Substitutions in a minibinder against a DJ-1/PfpI domain-containing protein

A tyrosine at the end of a helix, just before a glycine and a proline, marked the binding site on the target, a DJ-1/PfpI domain-containing protein from Chaetothyriales. The site also took in another helix and a long loop. Every structure and outcome here was computed, and none was measured in an assay.

Target sequence: MAEINFGFLLIPLQLLDMAGPMDIVGNISHEVISLYGPAELAKTAPKINFFHIGPSMEPVQLTGGFKAQPTTTLADCPELDYLLVGGPSLEYAENLPKDMRNFIAEQSKTVKSLFTTCTGGLVVAATGVLDGVSATANHTVLDHGREVAPRVKWNGQKNWVVDGKFWTAAGAVAGMDMMASWVQQTYGTDLLHFSTMLLEYQPRDEDGNPVTFMNGRGEVVRVSR

Starting binder, 63 residues in two helices: SEELELVEFLMREFKKIYDIAKEPRDRLKAEGGDPFPIAFFERQMRKARRAYRELEAERDALQ

Predicted structure:
């Protein structure tokens, strides 16, 4: 049974940018599959350690009046296999603290994949790690991204983009679609089926086409690689 | 044909979805646990079965 460390950077972000991907990934954990899934799938389901990483241990205000308690800090964060950065305000993204920039830059060197949703692409781009990388962010702000991070190969035609270890999604729902694609590619279609069944969620590909296997009638199933 | 192949592919996928829900439903019923997860998976089984049966009719009409 594989064990993975999956981090979420706690900045003042849109709640769904973090929560959607987190639920999709958490539903394939060995713990969840052992309780609610087929026994055969539990054999391949990973143990998942989630880390919610703040600049301090103080709660972080998210959208919707929600305050999130970090589980660790930038300084104390264990080695991560994956990091996801959700989207804050443009003002926050433009004024990213130095320790936060350094954390993202160092993590980008060692993680297997780095994910962004919404304006999280601008946060990560601000560190320079996306220079020369094909990426996207919330499409409403791509002109701004082109101004402040001109060396990034910004793509406004896809809902999410993969280039090497970087997975970048436009909006919060595109971030869920991106994460579903990552689950399918990394852990297979059966674990994806279970995760999306629990959410009654129908994923789409990077062009916005359904890749669903739930709901019956007349629906064309497309499964991303 | 491409249409027949797609229908048969979807039938296999909804059969897998049904089975993925059935195993935990059966296990939770045997354990005598919380009725909500049991009812949830039973609903998912019914949805998958309905989709399968509709596709089966489509497959038969294509022959």
């Amino acid at each position: 049974m594989a064990e993975i460390n999956f981090g979420f950077l706690l900045i003042p972000l849109q709640l769904l940018d973090m929560a959607g991907p987190m639920d999709i990934v958490g539903n394939i954990s060995h713990e969840v599959i052992s309780l609610y899934g087929p026994a055969e799938l539990a054999k391949t389901a990973p143990k998942i350690n989630f880390f919610h990483i703040g600049p301090s241990m103080e709660p972080v205000q998210l959208t919707g009046g929600f305050k999130a308690q970090p589980t660790t800090t930038l300084a104390d964060c264990p080695e991560l296999d994956y990091l996801l950065v959700g989207g804050p305000s443009l003002e926050y993204a433009e004024n990213l603290p130095k320790d936060m920039r350094n954390f993202i830059a160092e993590q980008s060197k060692t993680v297997k994949s780095l994910f962004t949703t919404c304006t999280g692409g601008l946060v990560v781009a601000a560190t320079g790690v996306l220079d020369g990388v094909s990426a996207t962010a919330n499409h409403t702000v791509l002109d701004h991204g082109r101004e402040v991070a001109p060396r990034v190969k910004w793509n406004g035609q896809k809902n999410w983009v993969v280039d090497g270890k970087f997975w970048t999604a436009a909006g919060a729902v595109a971030g869920m679609d991106m994460m579903a694609s990552w689950v399918q590619q990394t852990y297979g279609t059966d674990l994806l089926h279970f995760s999306t069944m629990l959410l009654e969620y129908q994923p789409r590909d990077e062009d916005g086409n359904p890749v669903t296997f739930m709901n019956g009638r007349g629906e064309v199933v497309r499964v991303s690689r | 044909s491409e249409e027949l192949e797609l229908v048969e592919f979807l039938m296999r996928e909804f059969k897998k979805i049904y089975d993925i829900a059935k195993e935990p439903r059966d296990r939770l019923k045997a354990e005598g646990g919380d009725p909500f997860p049991i009812a949830f998976f039973e609903r998912q089984m019914r949805k998958a079965r309905r989709a399968y049966r509709e596709l089966e009719a489509e497959r038969d009409a294509l022959q």

Each variant was built on the best design so far, called the parent sequence.

The first variant was F40->R, in the binder's second helix, where the phenylalanine lay against target M197, L198 and E200. Its predicted effect was to reduce binding relative to the parent sequence. No reliable bound arrangement emerged, so its contacts are unknown. Arginine might have paired with E200, but a charge probably suited the neighbouring methionine and leucine poorly.

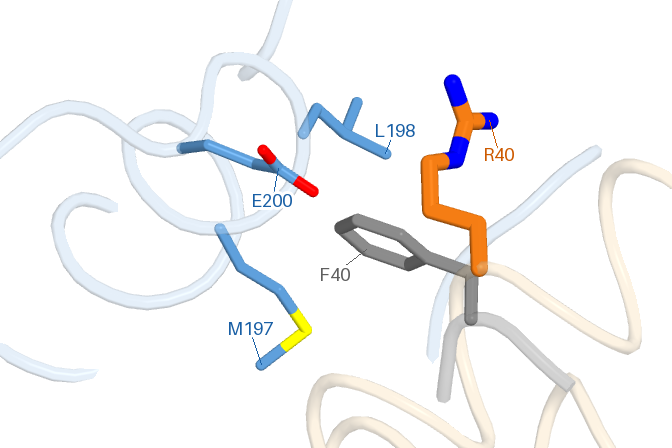
F40->R beside target M197, L198 and E200, with the old side chain gray, the new one orange and target residues blue. Dashes in these pictures mark polar contacts in a single prediction; the text counts only contacts that most of the models share.

F14->I, in the first helix, replaced a ring that rested on F213 and M214 in the target's long loop. The substitution was expected to raise affinity, and it entered the parent sequence. Isoleucine kept both partners, while binder K47 reached target G216, and binder A51 met target M214 and formed a backbone hydrogen bond with G218. A smaller hydrophobic side chain may have let the loop settle against the second helix.

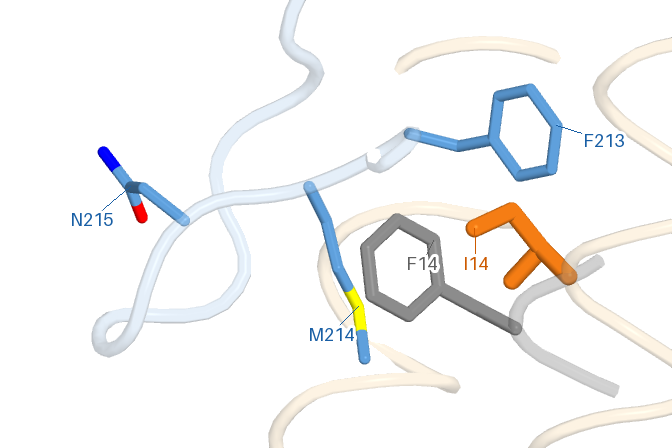
F14->I with target F213, M214 and N215.

L10->M/E54->Q changed both helices. Binder L10 had touched target F213 and R222, and binder E54 had leaned on target V220 and hydrogen-bonded to its backbone. If both were made, binding would probably be improved, so both were carried forward. Methionine retained F213 and glutamine retained the V220 contacts, but binder I14 lost F213 and binder R43 lost its salt bridge to target E200. These contacts did not explain the gain, and neither substitution could be credited alone.

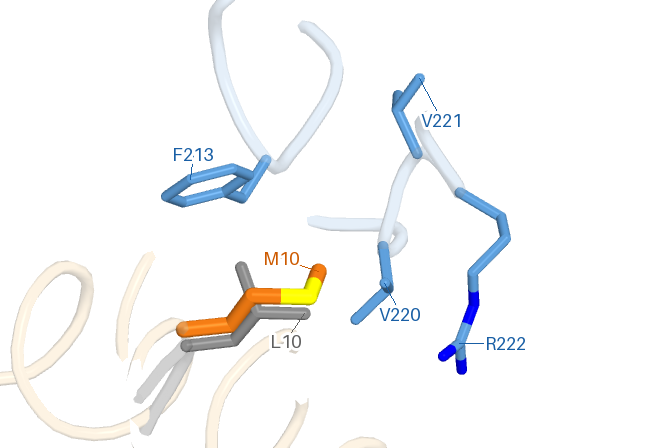
L10->M with target F213, V220, V221 and R222.

P24->S removed a first-helix proline that sat against target Y36 and G37. The prediction placed it about level with the parent sequence, and it was not kept. Serine hydrogen-bonded to the Y36 backbone and binder R27 to that of target S34, while binder I20 left target H193. The polar gains may simply have offset the lost packing.

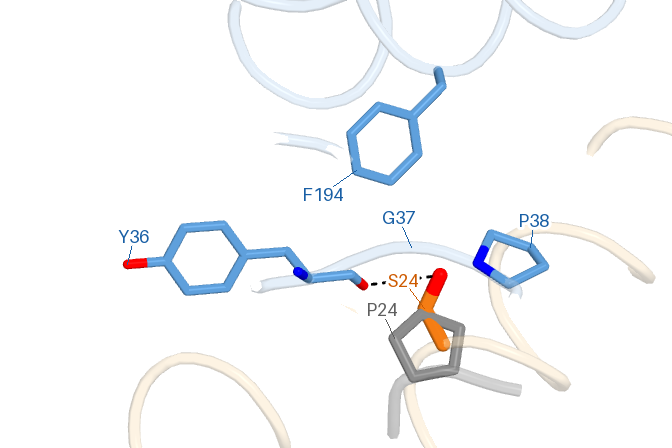
P24->S with target Y36, G37, P38 and F194.

Q44->V altered a second-helix glutamine that touched target M197 and hydrogen-bonded to E200. Predicted affinity stood below that of the parent sequence. Valine still reached M197 but had no polar group to offer E200, suggesting that this position served the nonpolar patch and its charged rim together.

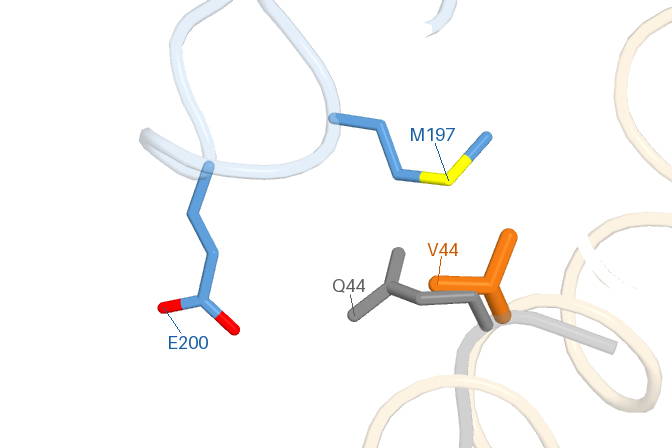
Q44->V with target M197 and E200.

A21->V enlarged a first-helix alanine in contact with target M197. The modelled effect was a large reduction in binding. Valine still touched M197, but binder I20 lost that residue, F41 lost target L198, and Q44 lost its hydrogen bond to target E200. New contacts from binder R43 to target E200 and K47 to target M214 did not compensate. The branched side chain probably wedged a tight part of the interface apart.

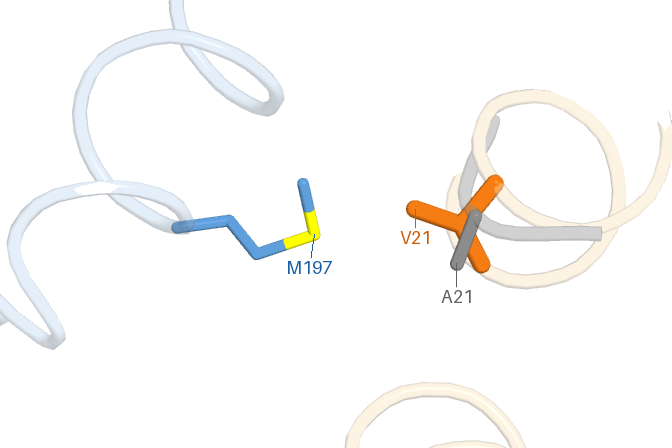
A21->V with target M197.

P37->M replaced a second-helix proline lying against target Y36. It was expected to raise affinity and joined the parent sequence. Methionine had the same partner, so the contacts alone gave no explanation. Its flexible chain may have fitted the aromatic ring more closely, or removing proline may have favoured the helix.

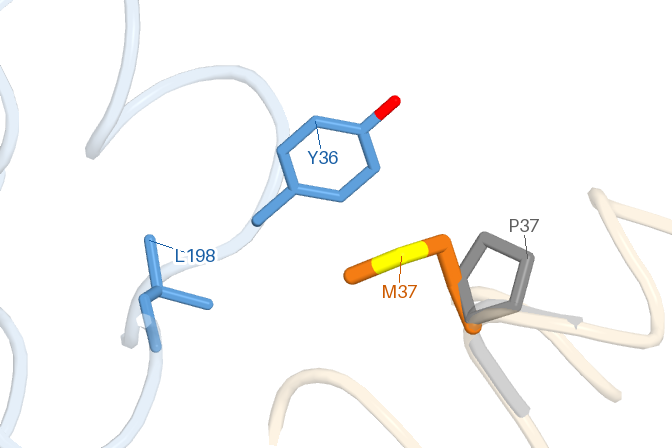
P37->M with target Y36 and L198.

F9->Y/E23->F changed two first-helix residues. Binder F9 had rested on target F213, while binder E23 had touched target P38 and hydrogen-bonded to the A39 backbone. With this pair, binding would probably be compromised. Tyrosine kept F213, and the new phenylalanine spread over target Y36, G37 and P38 without the hydrogen bond. Binder R27 gained a bond to the target S34 backbone, but binder I20, P24 and F41 lost target P38, G37 and F194, respectively. The ring may have displaced its neighbours, although the two substitutions could not be separated.

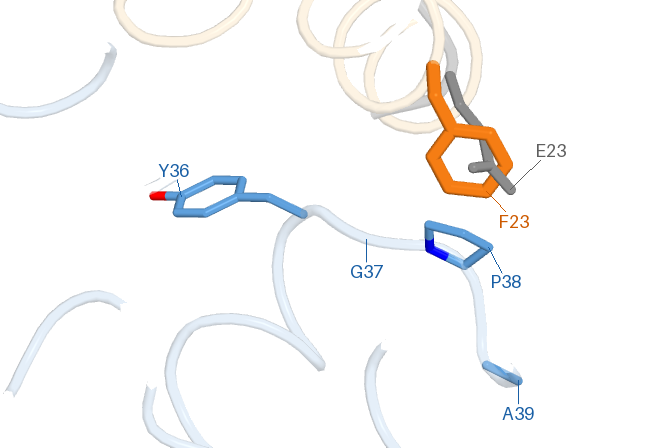
E23->F with target Y36, G37, P38 and A39.

L55->Y exchanged a leucine late in the second helix that lay on target V220. The calculation placed it below the parent sequence. Tyrosine kept V220 and added hydrogen bonds to the backbone of target F213 and V221, so the contacts did not account for the decline. Extra hydrogen bonds need not repay the cost of fitting a larger group and stripping away its water.

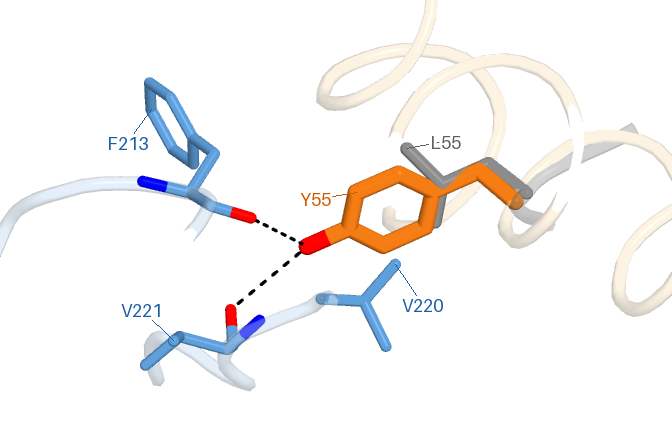
L55->Y with target F213, V220 and V221.

F40->L returned to the binder ring covering target M197, L198 and E200. Predicted affinity stood about level with that of the parent sequence, which retained phenylalanine. Leucine touched only L198. Binder I17 gained target M214, while binder E13 and Q44 lost their hydrogen bonds to target H193 and E200. Together with the arginine result, this suggested that nonpolar character mattered more here than aromaticity.

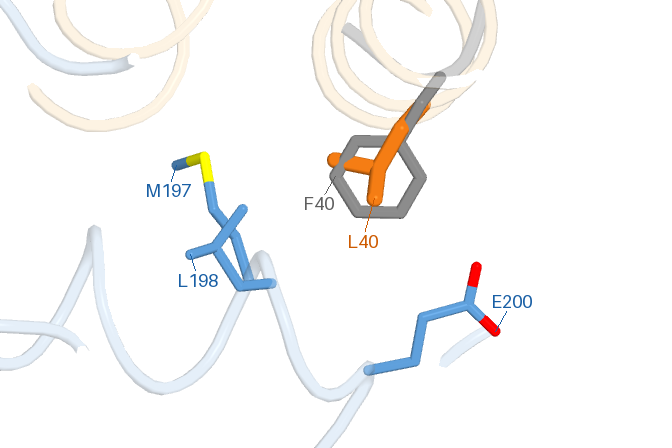
F40->L with target M197, L198 and E200.

F9->Y/E23->V again changed the binder phenylalanine on target F213 and the glutamate beside target P38 and A39. Its predicted effect was to reduce binding sharply. Tyrosine kept F213 and valine kept P38, but the A39 hydrogen bond disappeared, and binder I20 and P24 again lost target P38 and G37. Since both pairs shared Y9, valine appeared less suitable than phenylalanine at position 23, perhaps because it is short and a poor helix former.

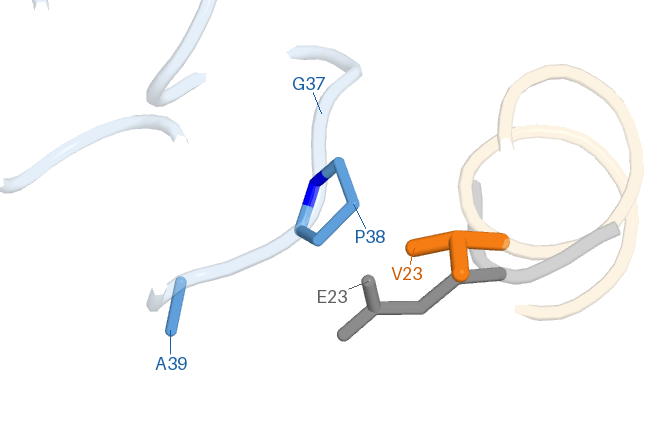
E23->V with target G37, P38 and A39.

F9->R changed the binder ring on target F213 by itself. It was expected to raise affinity and became part of the parent sequence. Arginine only grazed target F213 and R225, leaving the gain unexplained by contacts. The position may have been exposed enough to prefer a soluble, helix-friendly side chain.

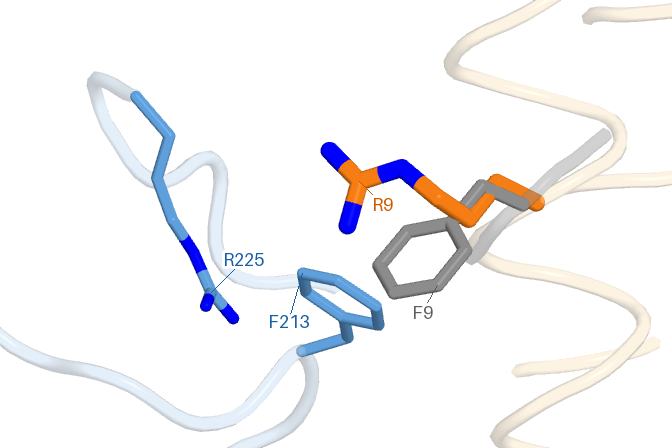
F9->R with target F213 and R225.

I14->Q put an amide in place of the binder isoleucine, then touching target F213 and M214. If it were made, binding would probably be severely compromised. Glutamine scarcely reached either residue. Binder K47 lost its packing on target G216 and binder R50 its salt bridge to target E219, although binder K16 gained one to target D190. A compact hydrophobe at position 14 seemed to hold the loop against the binder.

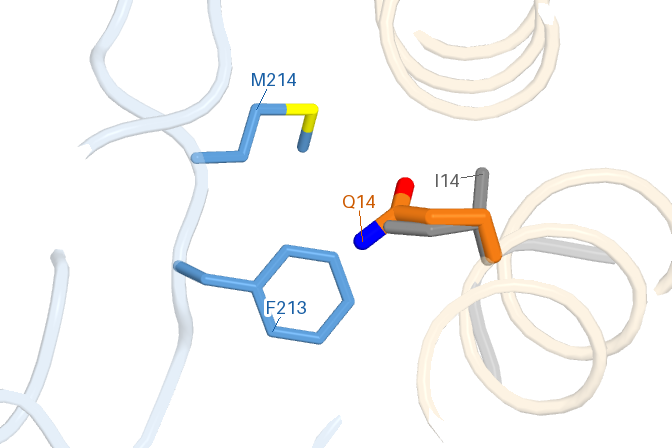
I14->Q with target F213 and M214.

E23->M replaced the binder glutamate, which in this parent sequence touched only target P38. The model placed it below the parent sequence. Methionine reached target P38 and E40, binder E13 packed against target H193, and binder R27 bonded to the target S34 backbone. The added contacts did not explain the loss, but every variant with a nonpolar residue here had fallen, hinting that this edge preferred a polar one.

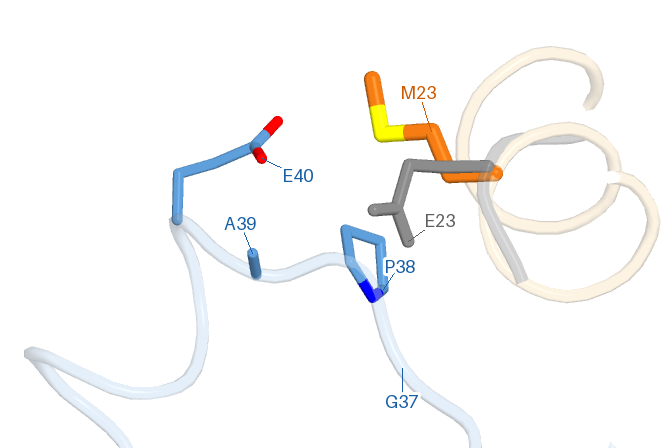
E23->M with target G37, P38, A39 and E40.

E13->L/A48->D changed a first-helix glutamate that hydrogen-bonded to target H193 and touched F213, and a second-helix alanine that just brushed target M214. Predicted affinity stood far below that of the parent sequence. Leucine kept only F213, and aspartate remained at the fringe of M214. Binder I14 lost M214, and binder I20 and A21 lost target M197, though binder K16 paired with target D190. The missing hydrogen bond, a charge beside the nonpolar core, or both could have been responsible.

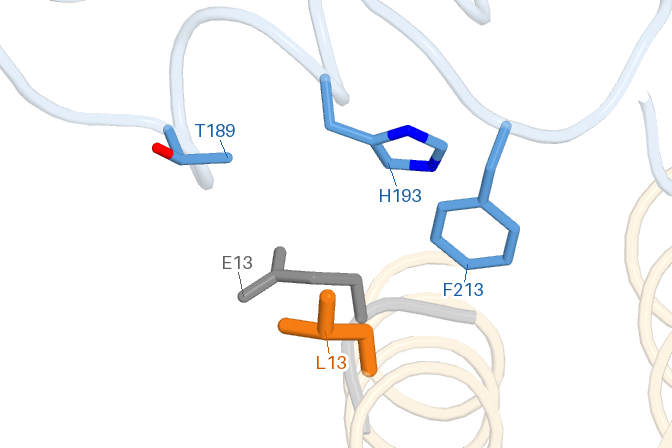
E13->L with target T189, H193 and F213.

A51->N enlarged a second-helix alanine that nestled against target M214 and shared a backbone hydrogen bond with G218. The computed effect was a large reduction in binding. Asparagine touched target M214 and V220 and bonded to the G218 backbone, but binder I14 lost target F213 and binder K47 lost its hold on target G216. The larger, polar side chain probably pushed the loop away.

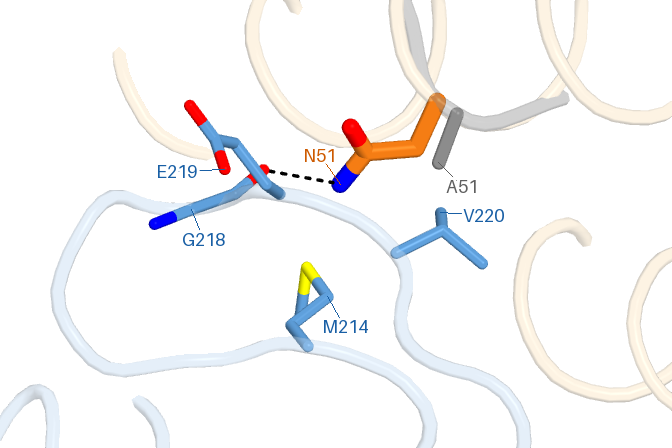
A51->N with target M214, G218, E219 and V220.

The best design carried F9->R/L10->M/F14->I/P37->M/E54->Q. It was predicted to bind far better than the starting binder, with a confidently modelled interface.

Final sequence: SEELELVERMMREIKKIYDIAKEPRDRLKAEGGDPFMIAFFERQMRKARRAYRQLEAERDALQ

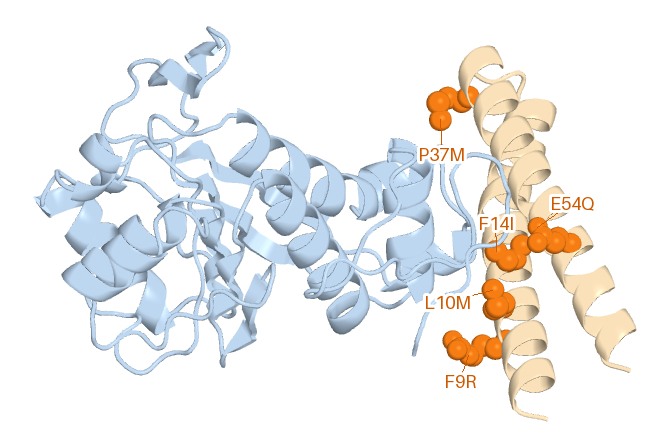
The final complex, with the target pale blue, the binder pale orange and side chains that differ from the start as orange spheres.

For this target, the predictions favoured a nonpolar centre with a polar rim. Binder I20, F40 and F41 covered the helical patch around target M197, with leucine tolerated at position 40. Methionine was preferred to proline at binder position 37, against target Y36, and isoleucine was the best residue tried at position 14, against target F213 and M214. Alanine was favoured at binder positions 21 and 51, where the partners approached closely.

Around that centre, the predictions favoured keeping binder Q44 for target E200, L55 for target V220 and glutamate at position 23, with arginine at position 9. In the final model, binder E13 also bonded to target H193, R43 and K47 paired with target E200, R50 with E219 and E58 with R222. The predictions argued against extra bulk at the close-fitting alanines, polar or charged side chains at positions 14 and 40, and nonpolar replacements at 23 and 44.